Designing a minibinder against RimP

The target is the bacterial ribosome maturation factor RimP: MLVTERTLAREIAPAVERSLPGVEVLAVEMLSPSRFCVYVDHPEGVDHALCARVTQLLDDYRASYTIDVSSPGVERPLRKPAHFRAAVGQEVQIRTATPLAGKKRFRGAVVAADERHLRLAAGDEAVDIPYEAIVRGNLIDEGQVQP

The starting minibinder is: DREFVEYIRRRVRRRPGMRQFIASIMPGGPLMLVFAFLENGRLRAEVAVFDPNRTEYDFEPVPL

A model of the two together, with the target as the first chain:
């Protein structure tokens, strides 16, 4: 499941971004074994027309998958180091592939993000999470006011 | 479609000011355009079928 998700992201993101300048693929998420969602963003915003254009580029996957293309929503996906650097000062949820300090799920504010690691304030402690260990991340909108 | 409705309910967060745009396509099916939002604290969804020859659509409500 997660291996397939990373493989799809590595194939889909460059194809979409090359074909549609200004579009960024934030994440590809498997919703079920036969359904995935591509989260996209654009500096001028995302609407149905953009989502439809992205879907049309993925025609090769239609034989095997139901495909969703979606705006990021309030709990914006985070995958790349740049996403985590932009999230400094915001509360996030992180899931790791293997346990770090006995846990696979982390929730806290991003304190820092360097080239290789995300640092979270989880309670009274800071946790360093290598980007390579992260399988899913997203902003948490539940406890924070978003303008 | 019951599976589609359940998908919308599970995926779309119930937050003030929430709006989400989705294009969805099943194998052998049409491309569906979905707009999900909150109205007076209630989750609402509207759908239309994509047509490459059109730029505007009449969205219809989906019972949730």
């Amino acid at each position: 499941m997660l291996v397939t998700e990373r493989t799809l992201a590595r194939e889909i993101a460059p194809a979409v971004e090359r074909s549609l300048p200004g579009v960024e693929v934030l994440a590809v998420e498997m919703l079920s074994p036969s359904r995935f969602c591509v989260y996209v963003d654009h500096p001028e915003g995302v609407d149905h027309a953009l989502c439809a254009r992205v879907t049309q580029l993925l025609d090769d996957y239609r034989a095997s998958y139901t495909i969703d293309v979606s705006s990021p929503g309030v709990e914006r996906p985070l995958r790349k180091p740049a996403h985590f650097r932009a999230a400094v000062g915001q509360e996030v949820q992180i899931r790791t592939a293997t346990p770090l300090a006995g846990k696979k799920r982390f929730r806290g504010a991003v304190v820092a993000a360097d080239e290789r690691h995300l640092r979270l304030a989880a309670g009274d402690e800071a946790v360093d999470i290598p980007y390579e260990a992260i399988v899913r991340g997203n902003l948490i909108d539940e406890g924070q006011v978003q303008p | 479609d019951r599976e589609f409705v359940e998908y919308i309910r599970r995926r779309v967060r119930r937050r003030p000011g929430m709006r989400q745009f989705i294009a969805s396509i099943m194998p052998g099916g049409p491309l569906m355009l979905v707009f999900a939002f909150l109205e007076n604290g209630r989750l609402r969804a509207e759908v239309a079928v994509f047509d490459p020859n059109r730029t505007e659509y009449d969205f219809e409500p989906v019972p949730l």

All structures here, and the effect of every change on binding, are computed predictions rather than measurements.

1. F21S puts a small polar serine in the binder's first strand, where phenylalanine rests against target D47 and H48 and bonds through its backbone to S70 and S71. Computed binding holds steady, so the starting design remains the template, the best design so far. Serine still reaches D47 and H48 and keeps the backbone bonds to S71, which suggests that the ring is dispensable.

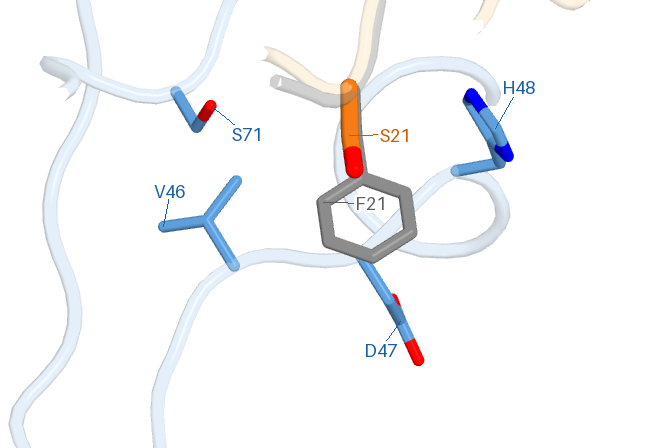
F21S beside target V46, D47, H48 and S71, with the old side chain gray, the new one orange and target residues blue. Each close-up shows one of several predicted models, with close polar atoms joined by dashes; the text counts only contacts that most of the models share.

2. This candidate combines A23V, I25D and G29E. Binder A23 touches target C51, I25 lies against target R62 and I67, and the backbone of G29 hydrogen-bonds to R62. Predicted binding is about the same, and the template stays. Valine adds contact with target H48 and A52 and aspartate forms a salt bridge with R62, but position 29 loses its bond and binder P27 leaves target Y65 and T66. Gains and losses may cancel.

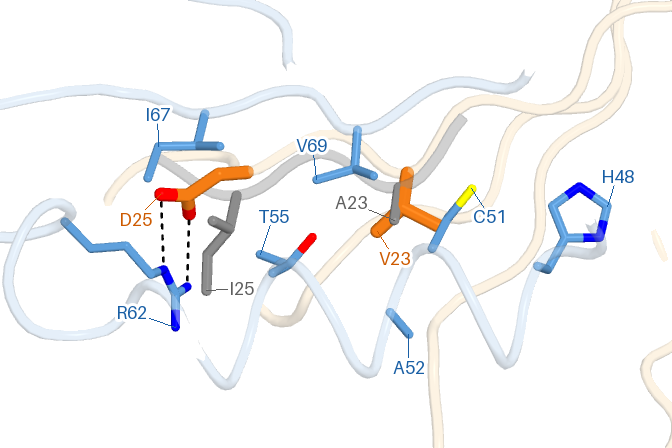
I25D and A23V with target H48, C51, A52, R62, I67 and V69.

3. F21I swaps the ring next to target D47 and H48 for a branched aliphatic side chain. The change is predicted to improve binding and enters the template. Isoleucine touches the same residues and preserves the backbone pairing with target S71. It may fit a little more comfortably in this setting, but no new contact explains the gain.

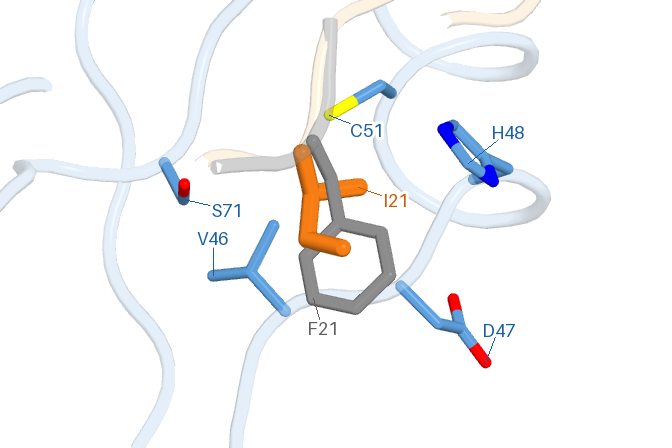
F21I against target V46, D47, H48, C51 and S71.

4. F59T replaces a binder loop phenylalanine that leans on target H48 with a small polar threonine. Computed binding goes down sharply, and the change is dropped. The binder can no longer be placed reliably on the target, so its new contacts are unknown. The ring may be needed to cover H48, to support the binder's own fold, or both.

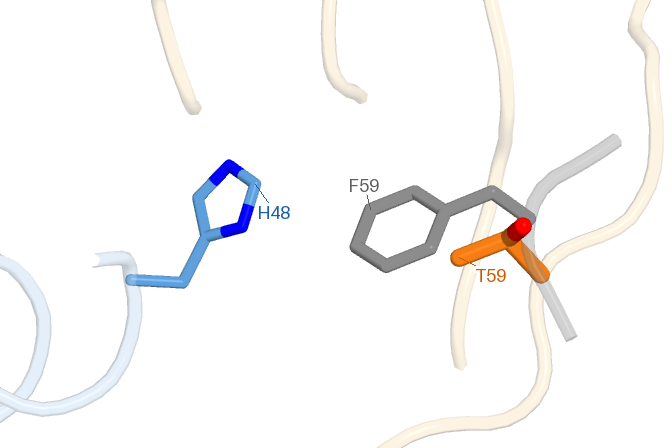
F59T near target H48, with the variant laid onto the template's pose.

5. V34Y enlarges a residue in the binder's second strand whose backbone hydrogen-bonds to target H48. Computed binding goes up, and Y34 is carried forward. Tyrosine makes the same backbone bond, while elsewhere the backbone of binder M26 gains a bond to target R62. Since the new ring makes no target contact of its own, the benefit is probably indirect.

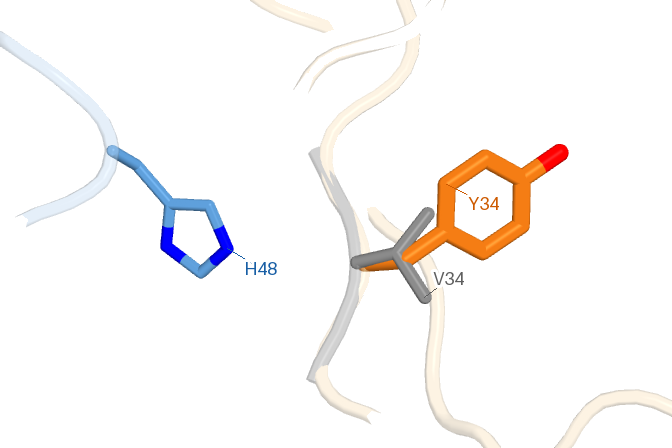
V34Y beside target H48.

6. R14L, I25Q and E60R come together. Binder R14 grazes target V74 and E75, I25 touches target R62 and pairs with the I67 backbone, and E60 has no stable target partner. The set is predicted to improve binding and becomes the template. Glutamine keeps the pairing and adds a hydrogen bond to R62, although binder M26 and G29 lose theirs. L14 brushes target G73 and V74, and R60 stays unengaged. Binder R13 also gains a backbone bond to V74, and binder E3 a salt bridge to target R35. These polar links may help, but no single change can take the credit.

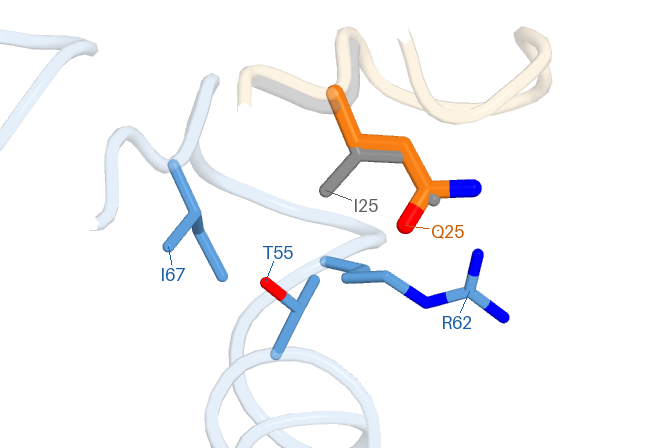
I25Q with target T55, R62 and I67.

7. R13K keeps the positive charge on a binder loop residue that pairs with the backbone of target V74 and touches E75 and Q146. There is little effect on predicted binding, so R13 stays. Lysine retains the backbone bond and forms a salt bridge with E75, but loses Q146. Either basic side chain seems to suit this acidic neighbor.

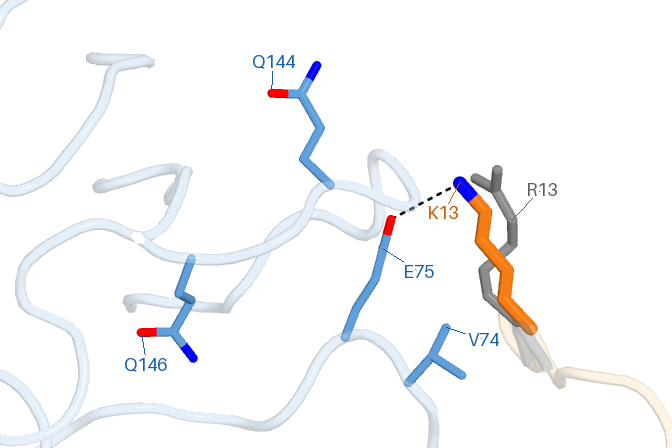
R13K among target V74, E75, Q144 and Q146.

8. R15K makes the same swap further along the loop, where arginine rests on target V74 and forms a salt bridge with D141. Computed binding hardly moves, and the template is unchanged. Lysine reproduces both interactions, so a long, positively charged side chain of either kind appears adequate.

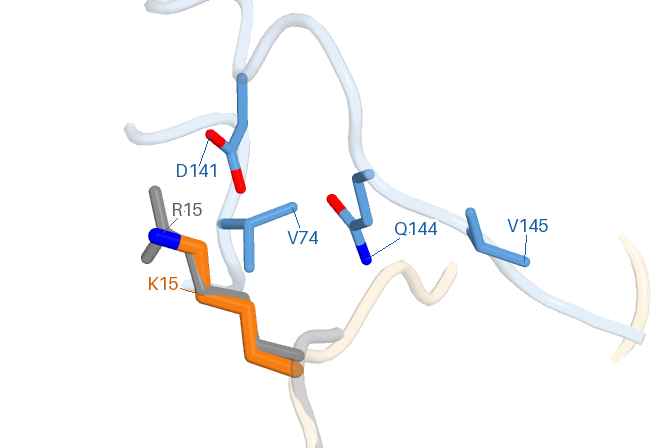
R15K with target V74, D141, Q144 and V145.

9. Y7V is paired with P16L. In the binder's helix, Y7 touches target L31 and hydrogen-bonds to target Y39, while loop residue P16 has no lasting contact. The pair is predicted to leave binding much as it is, and neither change is kept. Valine loses the hydrogen bond but still meets target L31, which binder R11 now touches too. The tyrosine hydroxyl therefore looks nonessential.

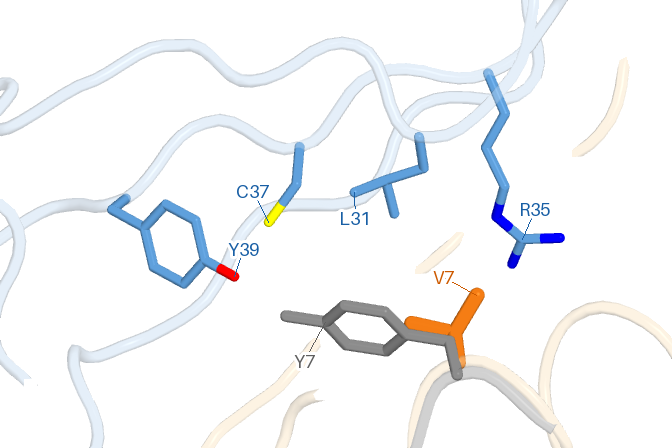
Y7V near target L31, R35, C37 and Y39.

10. I21F restores the original phenylalanine where isoleucine now contacts target V46, D47 and H48. Computed binding stays level, and I21 remains. The ring keeps those contacts, while binder Y57 gains contact with H48 and binder Y34 and F35 lose it. Isoleucine's advantage in candidate 3 apparently depends on the surrounding sequence.

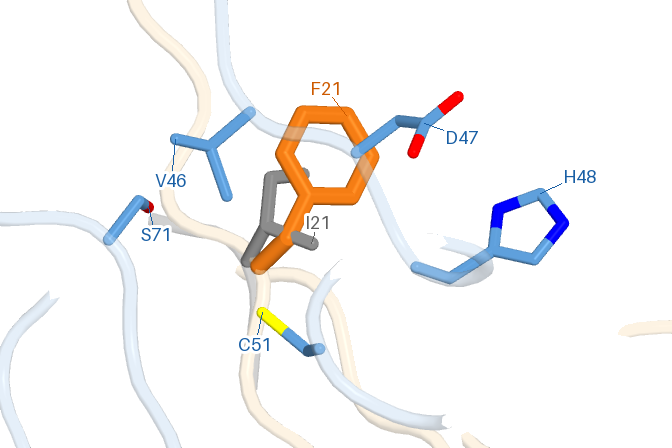
I21F beside target V46, D47, H48, C51 and S71.

11. I21Y places a hydroxyl-bearing ring at the same spot, against target V46, D47 and H48. No clear shift in binding is predicted, so the template stands. Tyrosine loses V46 but holds D47, H48 and the backbone bonds to target S71. Those bonds survive each swap here, which may explain the position's tolerance.

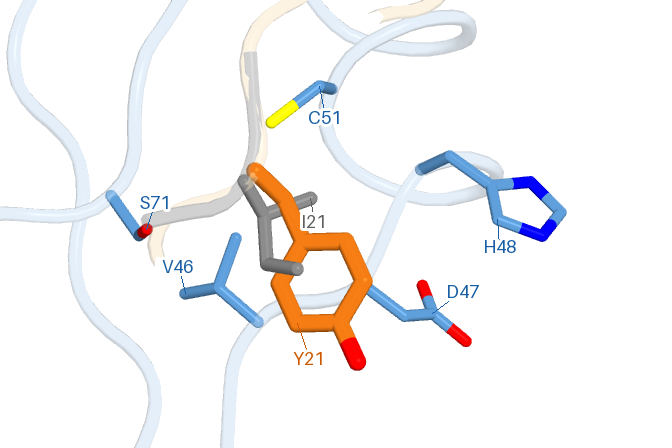
I21Y with target V46, D47, H48, C51 and S71.

12. A23W puts tryptophan in the binder's first strand, where alanine touches target C51 and pairs with the V69 backbone. It is predicted to impair binding severely and is discarded. Tryptophan keeps both interactions, touches target H48 and even hydrogen-bonds to its backbone, but binder Y34 and F35 lose H48 and binder I21 loses target V46. The bulky ring probably crowds out its neighbors, whereas the smaller valine is tolerated as part of candidate 2.

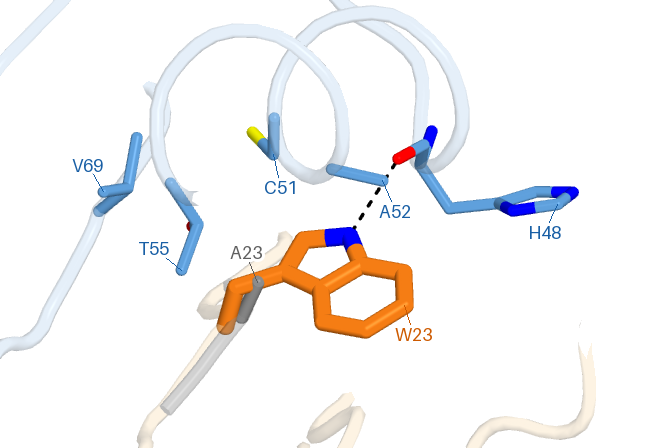
A23W among target H48, C51, A52, T55 and V69.

13. P16I exchanges a binder loop proline, which has no consistent target contact, for isoleucine. Predicted binding is essentially unchanged, and proline stays. Isoleucine finds no steady partner either. Along with the leucine in candidate 9, this suggests that the position contributes little to the interface.

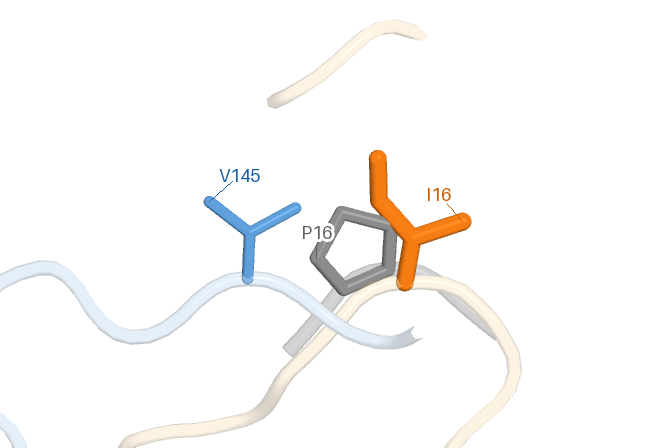
P16I near target V145.

14. E3R and L31P alter separate parts of the binder. E3 hydrogen-bonds to target S32 and forms a salt bridge with target R35, while binder L31 sits against target A52 and T55. Computed binding goes down steeply, and both changes are set aside. Neither new residue holds a target contact. Arginine may be repelled by R35, and proline may bend the loop away from the target helix, but their effects cannot be separated.

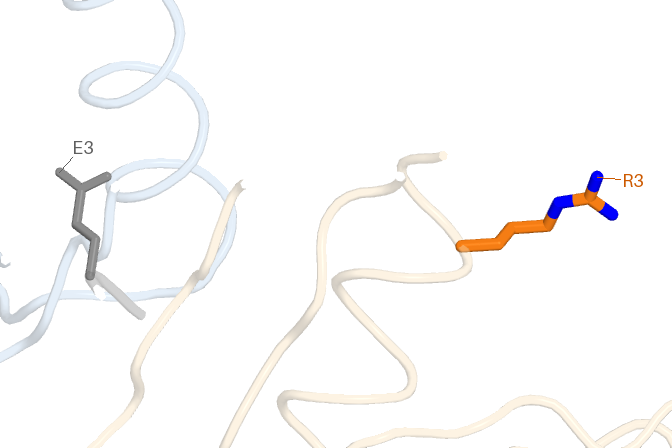
E3R, with the old binder laid onto the new pose and no target residue close enough to draw.

15. This candidate carries I21M, M26R and L31I. Binder I21 contacts target V46, D47 and H48, M26 skims target T66, and binder L31 meets target A52 and T55. Binding is predicted to be similar, so the template is retained. Methionine keeps D47 and H48, isoleucine shifts to target T55 and Q56, and arginine lands near the like-charged target R35. The conservative hydrophobic swaps may preserve enough contact for any repulsion to be tolerated.

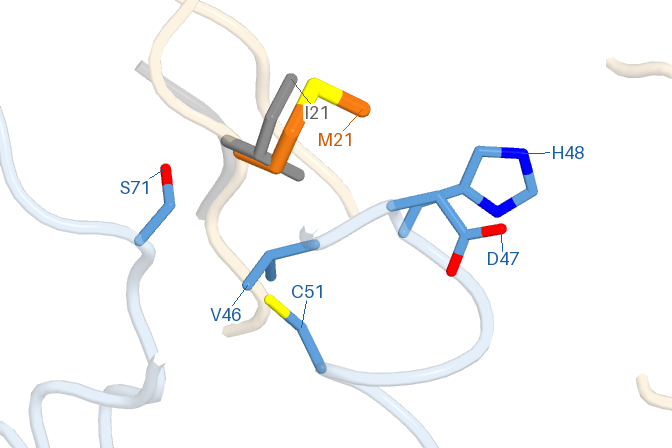
I21M beside target V46, D47, H48, C51 and S71.

16. F4R, R11K and L14Q change the binder's helix and the following loop. F4 lies against target R35 and D68, R11 forms a salt bridge with target E29 while close to target R136, and L14 lightly touches target G73 and V74. Together they are predicted to impair binding greatly, and none is kept. The binder shifts position, all the changed residues lose steady contact, and binder D1 and E3 let go of R35. A new positive charge beside R35 is a plausible cause, though the other changes may contribute.

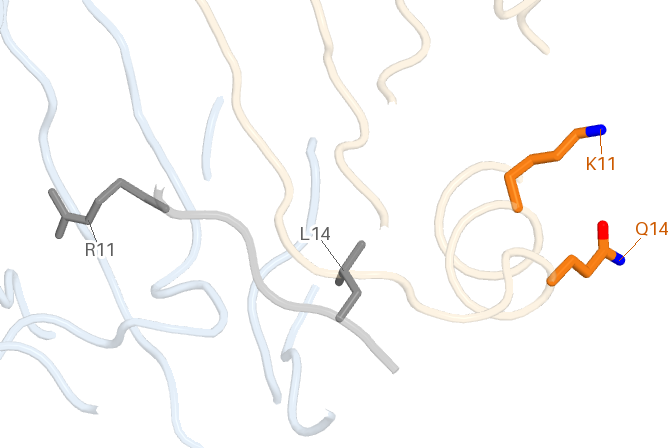
R11K and L14Q, with the old binder laid onto the new pose and no target residue near enough to draw.

17. F4D comes with R19H and M26Y. Binder F4 rests on target R35 and D68, while R19 and M26 only graze target S71 and T66, respectively. Computed binding is little altered, leaving the template in place. Aspartate forms a salt bridge with R35 but sits near the negative D68, and binder D1 loses its own bridge to R35. Histidine still just reaches S71, and tyrosine settles against T66. The electrostatic gains and costs may roughly balance.

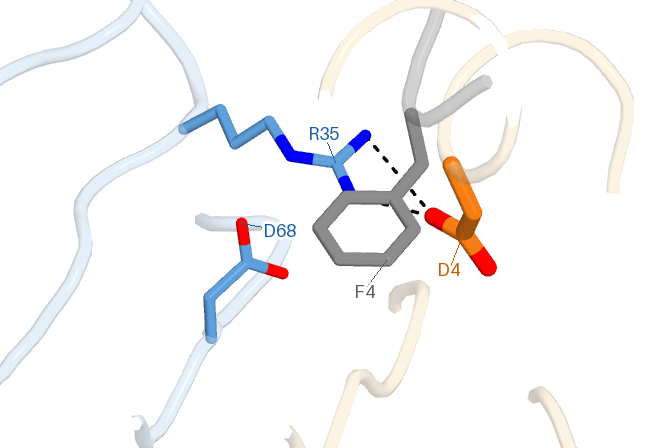
F4D with target R35 and D68.

18. F4L and L31M are both hydrophobic swaps, replacing the ring against target R35 and D68 and the binder leucine against target A52 and T55. Computed binding goes up, and both enter the template. Leucine at position 4 makes only glancing contact with R35 and D68, while methionine keeps A52 and T55. Flexible methionine might fit the helix surface better, but the contacts do not explain the gain, and neither change is tested alone.

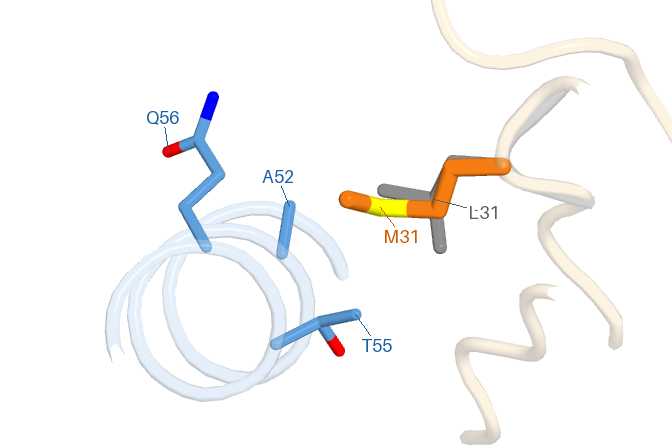
L31M against target A52, T55 and Q56.

Candidate 18 is the best design overall and is predicted to bind far better than the start. It carries F4L, R14L, F21I, I25Q, L31M, V34Y and E60R, and its computed interface is a confident one.

Its sequence is: DRELVEYIRRRVRLRPGMRQIIASQMPGGPMMLYFAFLENGRLRAEVAVFDPNRTEYDFRPVPL

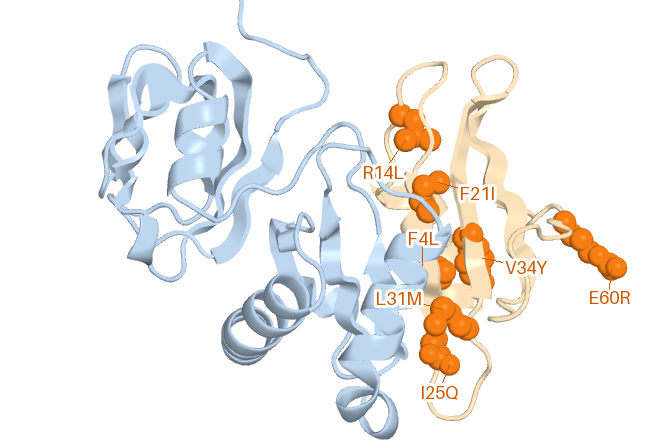
The whole final complex, with the target pale blue, the binder pale orange and side chains that differ from the start as orange spheres.

For RimP, the predictions favor a binder strand whose positions 21, 23 and 25 pair with the backbone of target S71, V69 and I67. Position 21 accepts varied side chains, with isoleucine ahead in one setting only. Position 23 is best kept small next to target C51. Glutamine at 25, beside target R62, belongs to a favorable combination, although other side chains also preserve the pairing.

Around that strand, the predictions favor hydrophobic cover for the target helix: phenylalanine at binder 59, alongside binder L33 and F35, against target H48, and methionine, leucine or isoleucine at binder 31 near target T55. Tyrosine is preferred to valine at binder 34. Charges in the best design largely complement their surroundings, with acidic binder residues 1 and 3 facing target R35 and binder R11 facing target E29, while either arginine or lysine serves at 13 and 15.

The clearest predicted liabilities are a bulky tryptophan at binder 23 and a small polar threonine at 59. Arginine at 3 or 4 and proline at 31 also look best avoided, though that evidence comes only from combined changes.